# Designing a nanobody against a HIT domain protein

Our target is a HIT domain-containing protein from Thermofilaceae. The site we will look at spans helices and loops, and it mixes charged side chains with hydrophobic ones.

Here is the target: MRDCVFCAIARGEEEAFIIYKDDLLIAFLDKFPVSVGHVLIAPIKHFTNIFDMPEDIIGEAFILAKRVAEAQSRGLGAQGVKILMNNNREAGQEIMHAHIHVIPYGVPRRGRLQLSRDEGEEVARILREALV

And here is our starting binder, a nanobody of 120 residues: QVQLVESGGGMVQPGGSLRLSCAASGFTSSSYEMSWVRRAPGKGPEWVSDIDSNGSDEYYADSVKGRFTISRDNAKNTLYLQMNSLKPEDTALYYCVKFNYVAKKITLSWGQGTQVTVSS

The two are predicted to dock like this:
Amino acid sequence: MRDCVFCAIARGEEEAFIIYKDDLLIAFLDKFPVSVGHVLIAPIKHFTNIFDMPEDIIGEAFILAKRVAEAQSRGLGAQGVKILMNNNREAGQEIMHAHIHVIPYGVPRRGRLQLSRDEGEEVARILREALV
Amino acid sequence: QVQLVESGGGMVQPGGSLRLSCAASGFTSSSYEMSWVRRAPGKGPEWVSDIDSNGSDEYYADSVKGRFTISRDNAKNTLYLQMNSLKPEDTALYYCVKFNYVAKKITLSWGQGTQVTVSS
């Protein structure tokens, strides 16, 4: 979708700190992280929210979320992980491309400060290396 | 051993200015991202500003954009925060912070903090 920033990230047209990409899914660092290592998982194909996502893609997305949570534990020392999805603006969705937040806890909180290049590069390297 | 020592805090009237300094030792600060974090009374830490290792990219919380400027002097291994147009809500203990990216966890090195008080 031309106007969607997540579609542009999936096409390689918008910069992002990518952790993982396959034919169905992409995982990348949130640009305004709640905590160090805050990851977003989104389908490559544009769906708006959980209601228009195919069930098989939902399943694969949550399997990837588990893999990311394990990488956050192994690579960043996360003691807990919150996995959530905001569906529609009424529930706090701001980008109308379906995505799952994987938020590590027990790591430094970032308060939604914009992710720096140094943090993005170092954290992405750590998470890529820890992803199985 | 990493050490971070902040200075330059004090009392100032609304609209005033202060310049905070952070003397770093035990590492080459120009090789690392450096941050300012503040803790207001009764609140958790708020990340105010970051400067990346190359010194050209600066990041600010929305609450301080246009009023605060982060910088560093590599020859002196020192980080700065120029604070202009200070408001009562800027009252806080201000810390200089370095991230440590060690295997299996991320930890922070903190200075002792310097108090900034903005009141009429």
């Amino acid at each position: 979708m031309r106007d969607c920033v997540f579609c542009a990230i999936a096409r390689g047209e918008e910069e992002a700190f990518i952790i993982y990409k396959d034919d169905l899914l992409i995982a990348f660092l949130d640009k305004f992280p709640v905590s160090v290592g805050h990851v977003l998982i989104a389908p490559i194909k544009h769906f708006t929210n959980i209601f228009d996502m195919p069930e098989d893609i939902i399943g694969e997305a949550f399997i990837l979320a588990k893999r990311v949570a394990e990488a956050q534990s192994r690579g960043l020392g996360a003691q807990g992980v919150k996995i959530l999805m905001n569906n529609n603006r009424e529930a706090g969705q701001e980008i109308m491309h379906a995505h799952i937040h994987v938020i590590p806890y027990g790591v430094p909180r970032r308060g939604r400060l914009q992710l720096s290049r140094d943090e993005g590069e170092e954290v992405a390297r750590i998470l890529r290396e820890a992803l199985v | 051993q990493v050490q971070l020592v902040e200075s330059g805090g004090g009392m100032v009237q609304p609209g005033g200015s202060l310049r905070l300094s952070c003397a770093a030792s035990g590492f080459t600060s120009s090789s690392y991202e450096m941050s300012w974090v503040r803790r207001a009374p009764g609140k958790g830490p708020e990340w105010v500003s970051d400067i990346d290792s190359n010194g050209s990219d600066e990041y600010y919380a929305d609450s301080v954009k246009g009023r605060f400027t982060i910088s560093r002097d590599n020859a002196k291994n020192t980080l700065y925060l120029q604070m202009n147009s200070l408001k009562p809500e800027d009252t806080a203990l201000y810390y200089c912070v370095k991230f440590n990216y060690v295997a299996k966890k991320i930890t922070l090195s903190w200075g002792q903090g310097t108090q900034v008080t903005v009141s009429s």

Numbering runs sequentially along each chain, without an antibody scheme. On the target, the site takes in Val36, the stretch from Arg74 to Gly77, and much of the region from Pro108 to Ile126.

Each trial modifies the best design so far, which we will call the reference. All structures and outcomes here are computed rather than measured, so treat them as plausible predictions that remain untested.

## Trial 1: Asp52 to Arg and Leu108 to Trp

We begin with binder Asp52 to Arg and Leu108 to Trp, which together are predicted to weaken binding greatly. In the reference, Asp52 in CDR2 forms a salt bridge with target Arg117, while Leu108 in CDR3 rests against target Pro108. The variant cannot be placed reliably on the target. Arginine facing arginine could be repulsive, and tryptophan could be too bulky, but we cannot separate the two effects. We keep neither substitution.

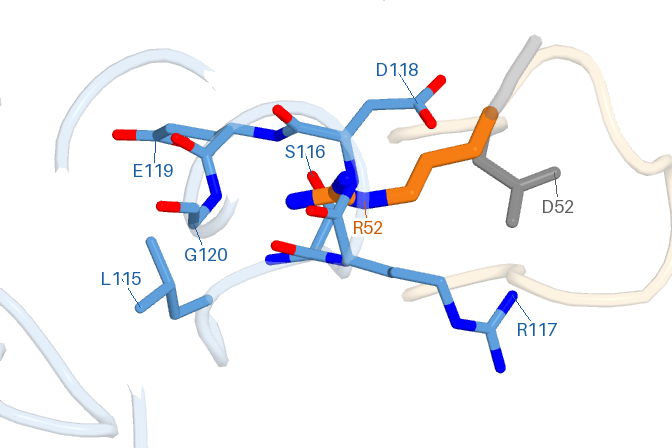
Asp52 to Arg is overlaid on the earlier pose, with the old side chain gray, the new one orange and target residues Leu115 through Gly120 blue. Each close-up shows one of several predicted models, with close polar atoms joined by dashes; the text goes by what most predictions agree on, which may be fewer bonds.

## Trial 2: Lys104 to Glu

For Lys104 to Glu, in CDR3, the predicted effect is strongly negative. The lysine only grazes target residues Arg74 through Gly77, yet with glutamate no convincing bound arrangement emerges. The charge reversal may matter, although such light contacts do not explain so large a loss. Lysine stays.

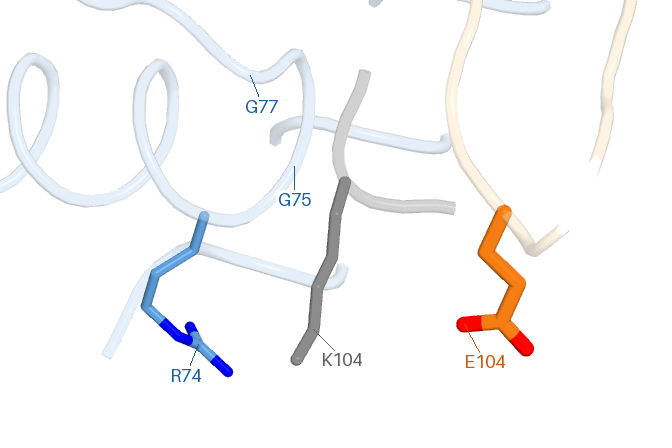
Lys104 to Glu is laid onto the earlier pose beside target Arg74, Gly75 and Gly77.

## Trial 3: Glu33 to Arg and Lys105 to Ser

Combining Glu33 to Arg in CDR1 with Lys105 to Ser in CDR3 is predicted to impair binding severely. Glu33 makes a salt bridge with target Arg110 and a hydrogen bond to Ser116, whereas Lys105 merely brushes the target around Leu76. The variant's placement is too uncertain to give us new contacts. A long, positive side chain at 33 might crowd or repel Arg110, though the serine could also contribute. We leave both behind.

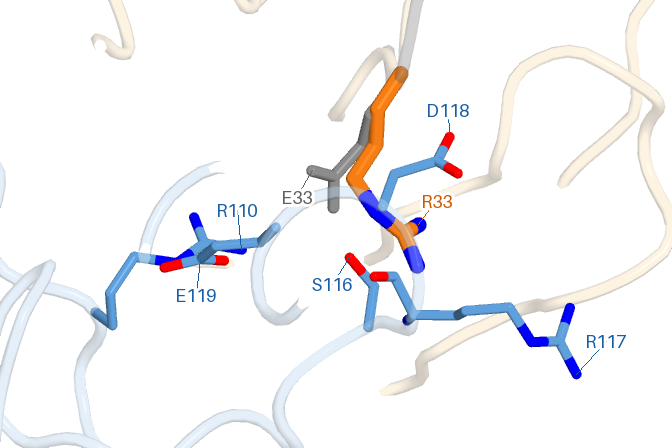
Glu33 to Arg is superposed on the earlier pose with target Arg110 and Ser116 through Glu119.

## Trial 4: Ser29 to Phe

Ser29 to Phe, in CDR1, is predicted to improve binding. Neither side chain makes a lasting contact with the target, so the interface offers no direct explanation. The larger ring might influence the shape of the loop. Phe29 enters the reference.

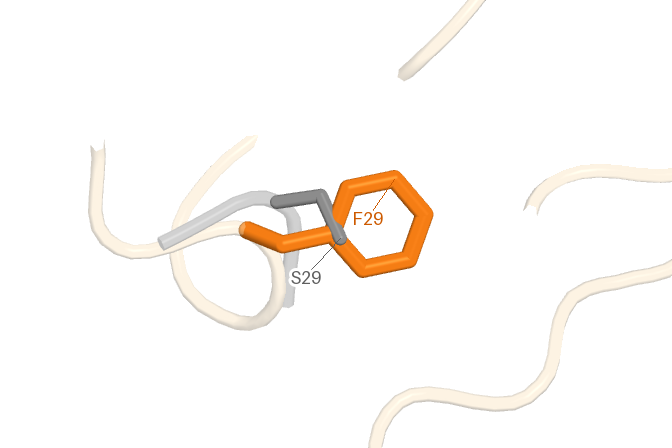
Ser29 to Phe appears with no target residue near enough to draw.

## Trial 5: Asn54 to Asp

Now take Asn54 to Asp, in CDR2, which is predicted to strengthen binding. The asparagine has no stable partner on the target, but the similarly sized aspartate forms a salt bridge with Arg117. Binder Asp52 also settles against that arginine, while binder Trp47 and Tyr59 lose packing against target Arg109 and Leu115, respectively. The added charge pairing plausibly outweighs those losses, and we carry Asp54 forward.

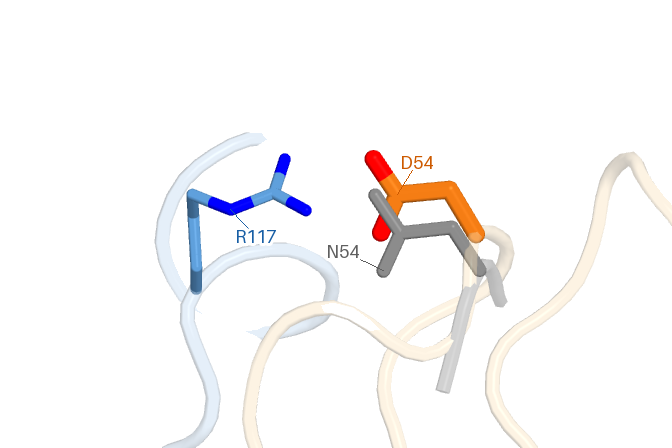
Asn54 to Asp is shown with target Arg117.

## Trial 6: Ser53 to Arg

Next door, Ser53 to Arg is predicted to leave binding about the same. Serine hydrogen-bonds to target Asp118 through both backbone and side chain. Arginine keeps the backbone bond and forms salt bridges with target Asp118 and Glu121. Why no gain? Perhaps desolvating and immobilizing a long side chain costs as much as those bridges return. We retain serine.

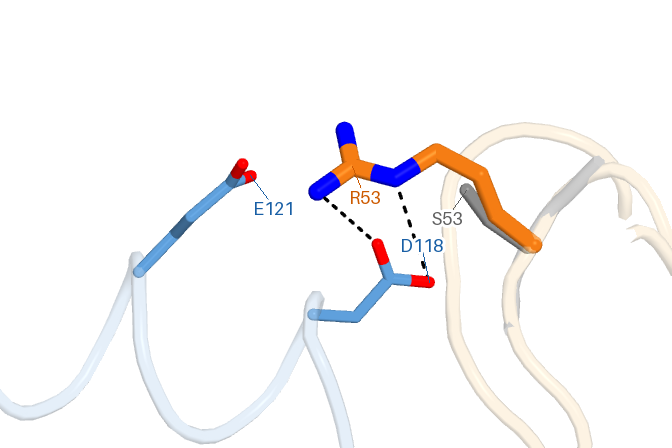
Ser53 to Arg is shown beside target Asp118 and Glu121.

## Trial 7: Ile106 to Leu

With Ile106 to Leu, in CDR3, the predicted effect is negative. Isoleucine nestles against target Val36, Leu76 and Pro108. Leucine preserves a backbone hydrogen bond with Leu76 but loses the packing against it. Nearby, binder Phe99 shifts from target Pro108 toward Val36, and binder Lys104 loses its backbone bond to target Gly77. Since these side chains are isomers, shape seems to matter here. Isoleucine remains.

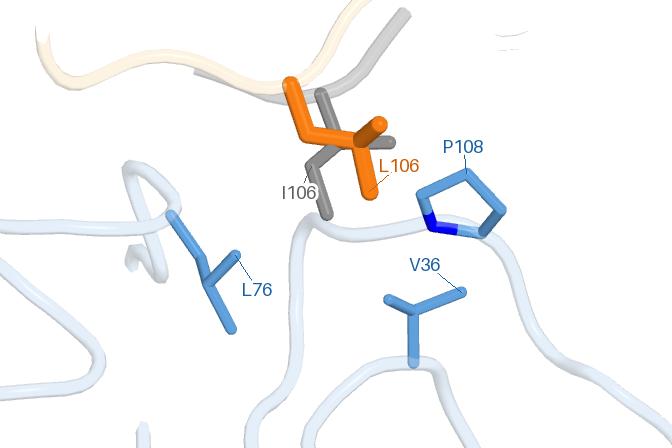
Ile106 to Leu sits among target Val36, Leu76 and Pro108.

## Trial 8: Glu33 to Ser and Val102 to Gly

Together, Glu33 to Ser in CDR1 and Val102 to Gly in CDR3 are predicted to strengthen binding. In the current reference, Glu33 has no salt bridge to target Arg110 and lies close to the acidic Asp118 and Glu119. Serine gives up hydrogen bonds to target Ser116 and the Glu119 backbone, but still touches Asp118.

A small, neutral residue may relieve repulsion without the bulk or charge of arginine. Position 102 has no persistent target contact before or after, yet glycine could alter the loop, so the credit belongs to the pair. Both join the reference.

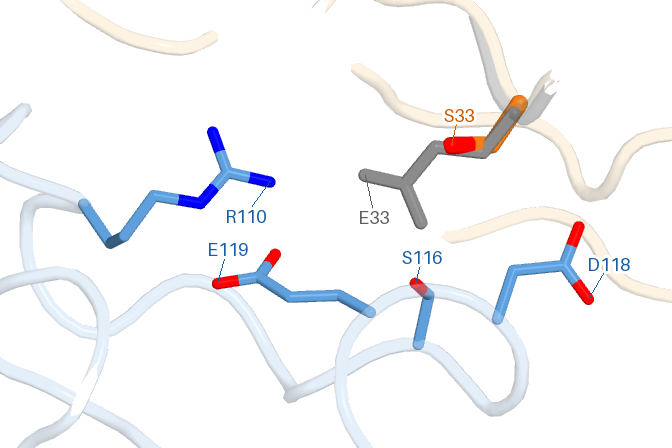
Glu33 to Ser is shown with target Arg110, Ser116, Asp118 and Glu119.

## Trial 9: Asp50 to Thr and Asp52 to Ile

Back in CDR2, Asp50 to Thr with Asp52 to Ile is predicted to weaken binding drastically. Asp50 forms a salt bridge with target Arg110, as Asp52 does with Arg117. Neither replacement is charged, and the variant has no dependable position on the target. Losing that charge pairing is the likely cause, though we cannot apportion it. Both aspartates stay.

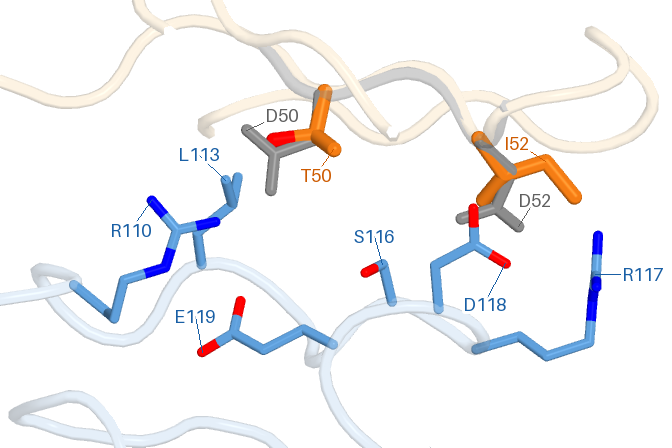
Asp50 to Thr and Asp52 to Ile are overlaid on the earlier pose near target Arg110, Leu113 and Ser116 through Glu119.

## Trial 10: Tyr101 to Phe and Ile106 to Leu

The predicted effect of Tyr101 to Phe plus Ile106 to Leu, both in CDR3, is negative. Phenylalanine keeps tyrosine's contacts with target Glu122 and Ile126 and also reaches Val123. Leucine again loses the packing against target Leu76. Its earlier result alone makes leucine the likelier cause, leaving phenylalanine's own effect unknown. Neither is adopted.

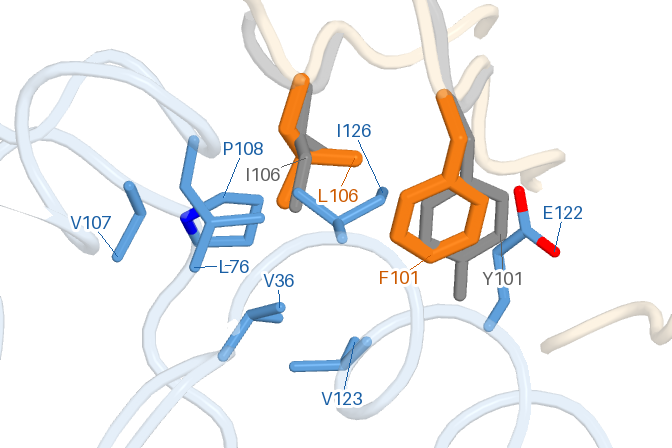
Tyr101 to Phe and Ile106 to Leu appear with target residues including Val36, Leu76, Pro108, Glu122, Val123 and Ile126.

## Trial 11: Ser56 to Asp

For Ser56 to Asp, in CDR2, the predicted effect is roughly neutral. Serine hydrogen-bonds to target Arg117, whereas aspartate makes no sustained target contact. That arginine already pairs with binder Asp52, Asp54 and Asp57, so another acid may have little to add. The reference is unchanged.

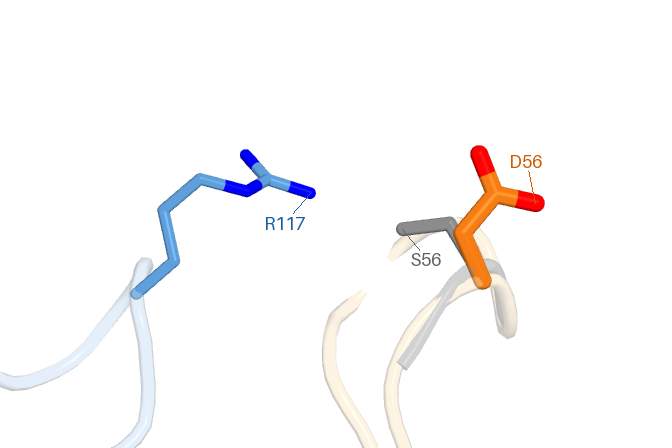
Ser56 to Asp is drawn alongside target Arg117.

## Trial 12: Lys104 to Arg

Lys104 to Arg is predicted to make little difference to binding. Either residue links the CDR3 backbone to that of target Gly77 by a hydrogen bond. Set beside the glutamate result, this suggests that charge matters more here than the exact side chain. We stay with lysine.

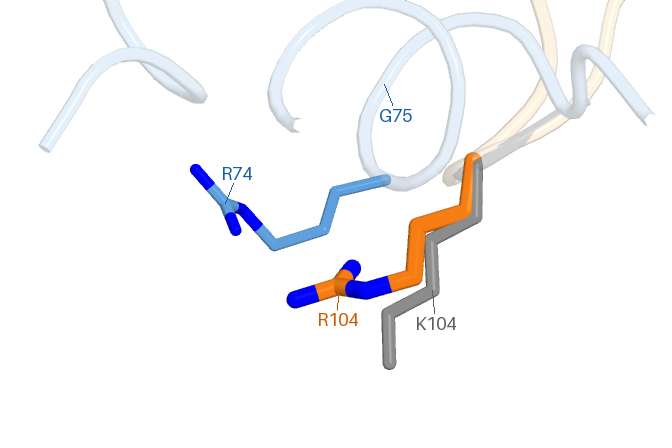
Lys104 to Arg is shown near target Arg74 and Gly75.

## Trial 13: Ile106 to Met

Changing binder Ile106 to Met is predicted to impair binding. Like leucine, methionine touches target Val36 and Pro108 and keeps the backbone bond to Leu76, while losing the packing there. Binder Tyr101 gains contact with target Val123, but binder Lys104 loses its bond to Gly77. We can infer that isoleucine's branch close to the backbone suits this hydrophobic patch, and we keep it.

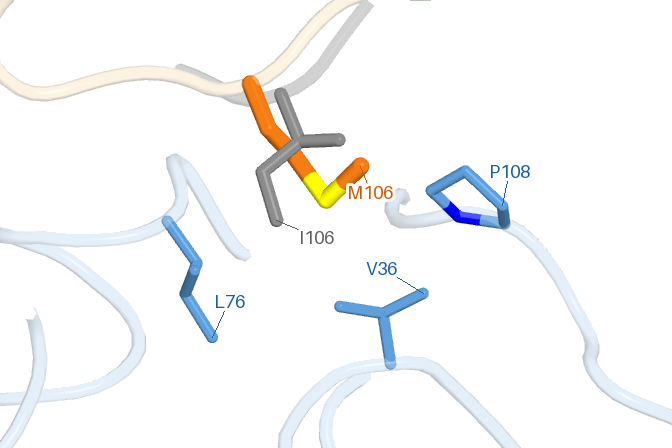
Ile106 to Met is drawn with target Val36, Leu76 and Pro108.

## Trial 14: Leu108 to Asp

Leu108 to Asp, in CDR3, is predicted to weaken binding. Aspartate still touches target Pro108, but sets a charge against a nonpolar ring. Over in CDR2, Asp52 and Asp54 lose their salt bridges to target Arg117, hinting that the disturbance spreads across the interface. Leucine keeps its place.

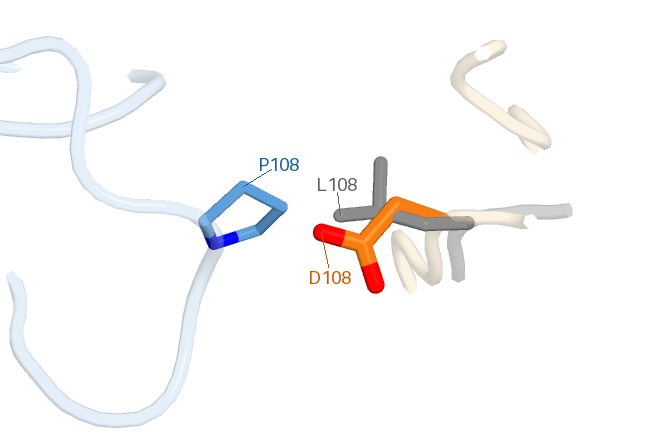
Binder Leu108 to Asp is shown beside target Pro108.

## Trial 15: Tyr101 to Ser

When we change Tyr101 to Ser, in CDR3, the predicted effect is negative. Tyrosine lies against target Glu122 and Ile126. Serine hydrogen-bonds to Glu122 but no longer reaches Ile126, and binder Phe99 loses contact with target Pro108. The new bond apparently cannot repay the lost hydrophobic packing, so tyrosine remains.

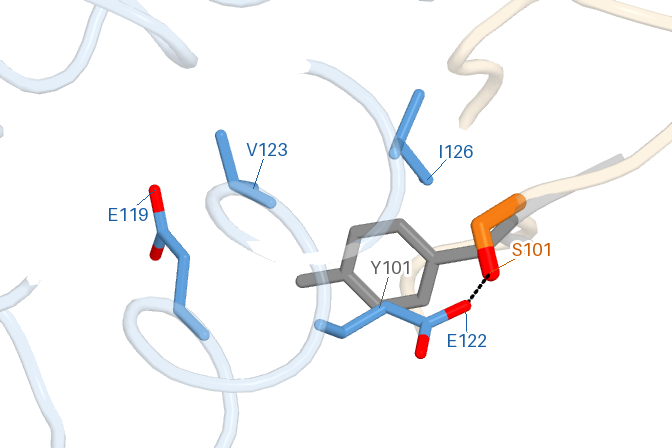
Tyr101 to Ser appears with target Glu119, Glu122, Val123 and Ile126.

## Trial 16: Asp52 to Tyr

Asp52 to Tyr, in CDR2, is predicted to impair binding severely. A bulky, neutral ring replaces the carboxylate paired with target Arg117, and no reliable complex emerges. This substitution isolates position 52, and together with the arginine and isoleucine variants it suggests a need for a compact acid. We keep aspartate.

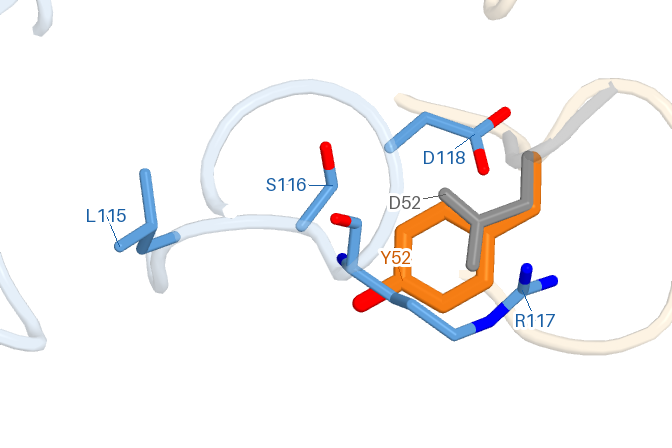
Asp52 to Tyr is laid onto the earlier pose with target Leu115 through Asp118.

## The resulting design and what this target wants

The best design is the one from trial 8, carrying Ser29 to Phe, Glu33 to Ser, Asn54 to Asp and Val102 to Gly. Together these are predicted to strengthen binding greatly over the start, with a confidently modelled interface.

Here is its sequence: QVQLVESGGGMVQPGGSLRLSCAASGFTFSSYSMSWVRRAPGKGPEWVSDIDSDGSDEYYADSVKGRFTISRDNAKNTLYLQMNSLKPEDTALYYCVKFNYGAKKITLSWGQGTQVTVSS

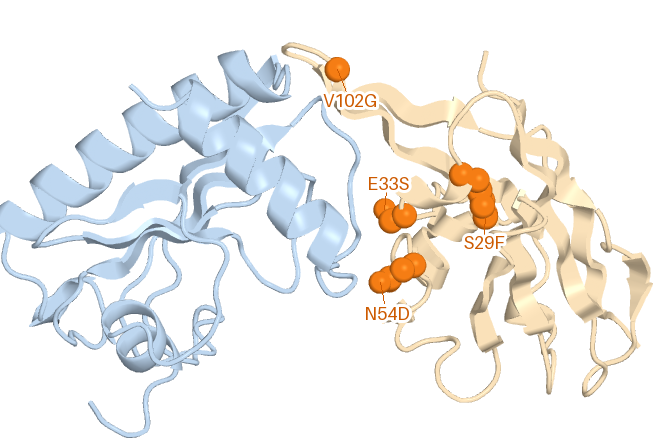
The whole final complex shows the target in pale blue, the binder in pale orange and side chains that differ from the start as orange spheres.

So what do the predictions favor? First, they favor acids that meet the target's arginines: binder Asp50 at Arg110, and Asp52, Asp54 and Asp57 around Arg117. Near target Asp118 and Glu119, they favor a small, neutral residue at binder position 33, at least alongside Gly102. Phe29 is favored too, for reasons the contacts leave open.

Second, they favor well-fitted hydrophobic side chains in CDR3: a ring at 101 reaching target Ile126, isoleucine at 106 against Leu76, and leucine at 108 against Pro108. Binder Trp47, Tyr59 and Phe99 also support the modelled interface, although, like Asp57, they are never varied.

Finally, the predictions argue against replacing binder Asp52, putting an acid at 104 or 108, shrinking 101 to serine, or exchanging Ile106 for leucine or methionine. Added charge at 53 or 56 brings no clear predicted gain, so where a charge sits appears to matter as much as its sign.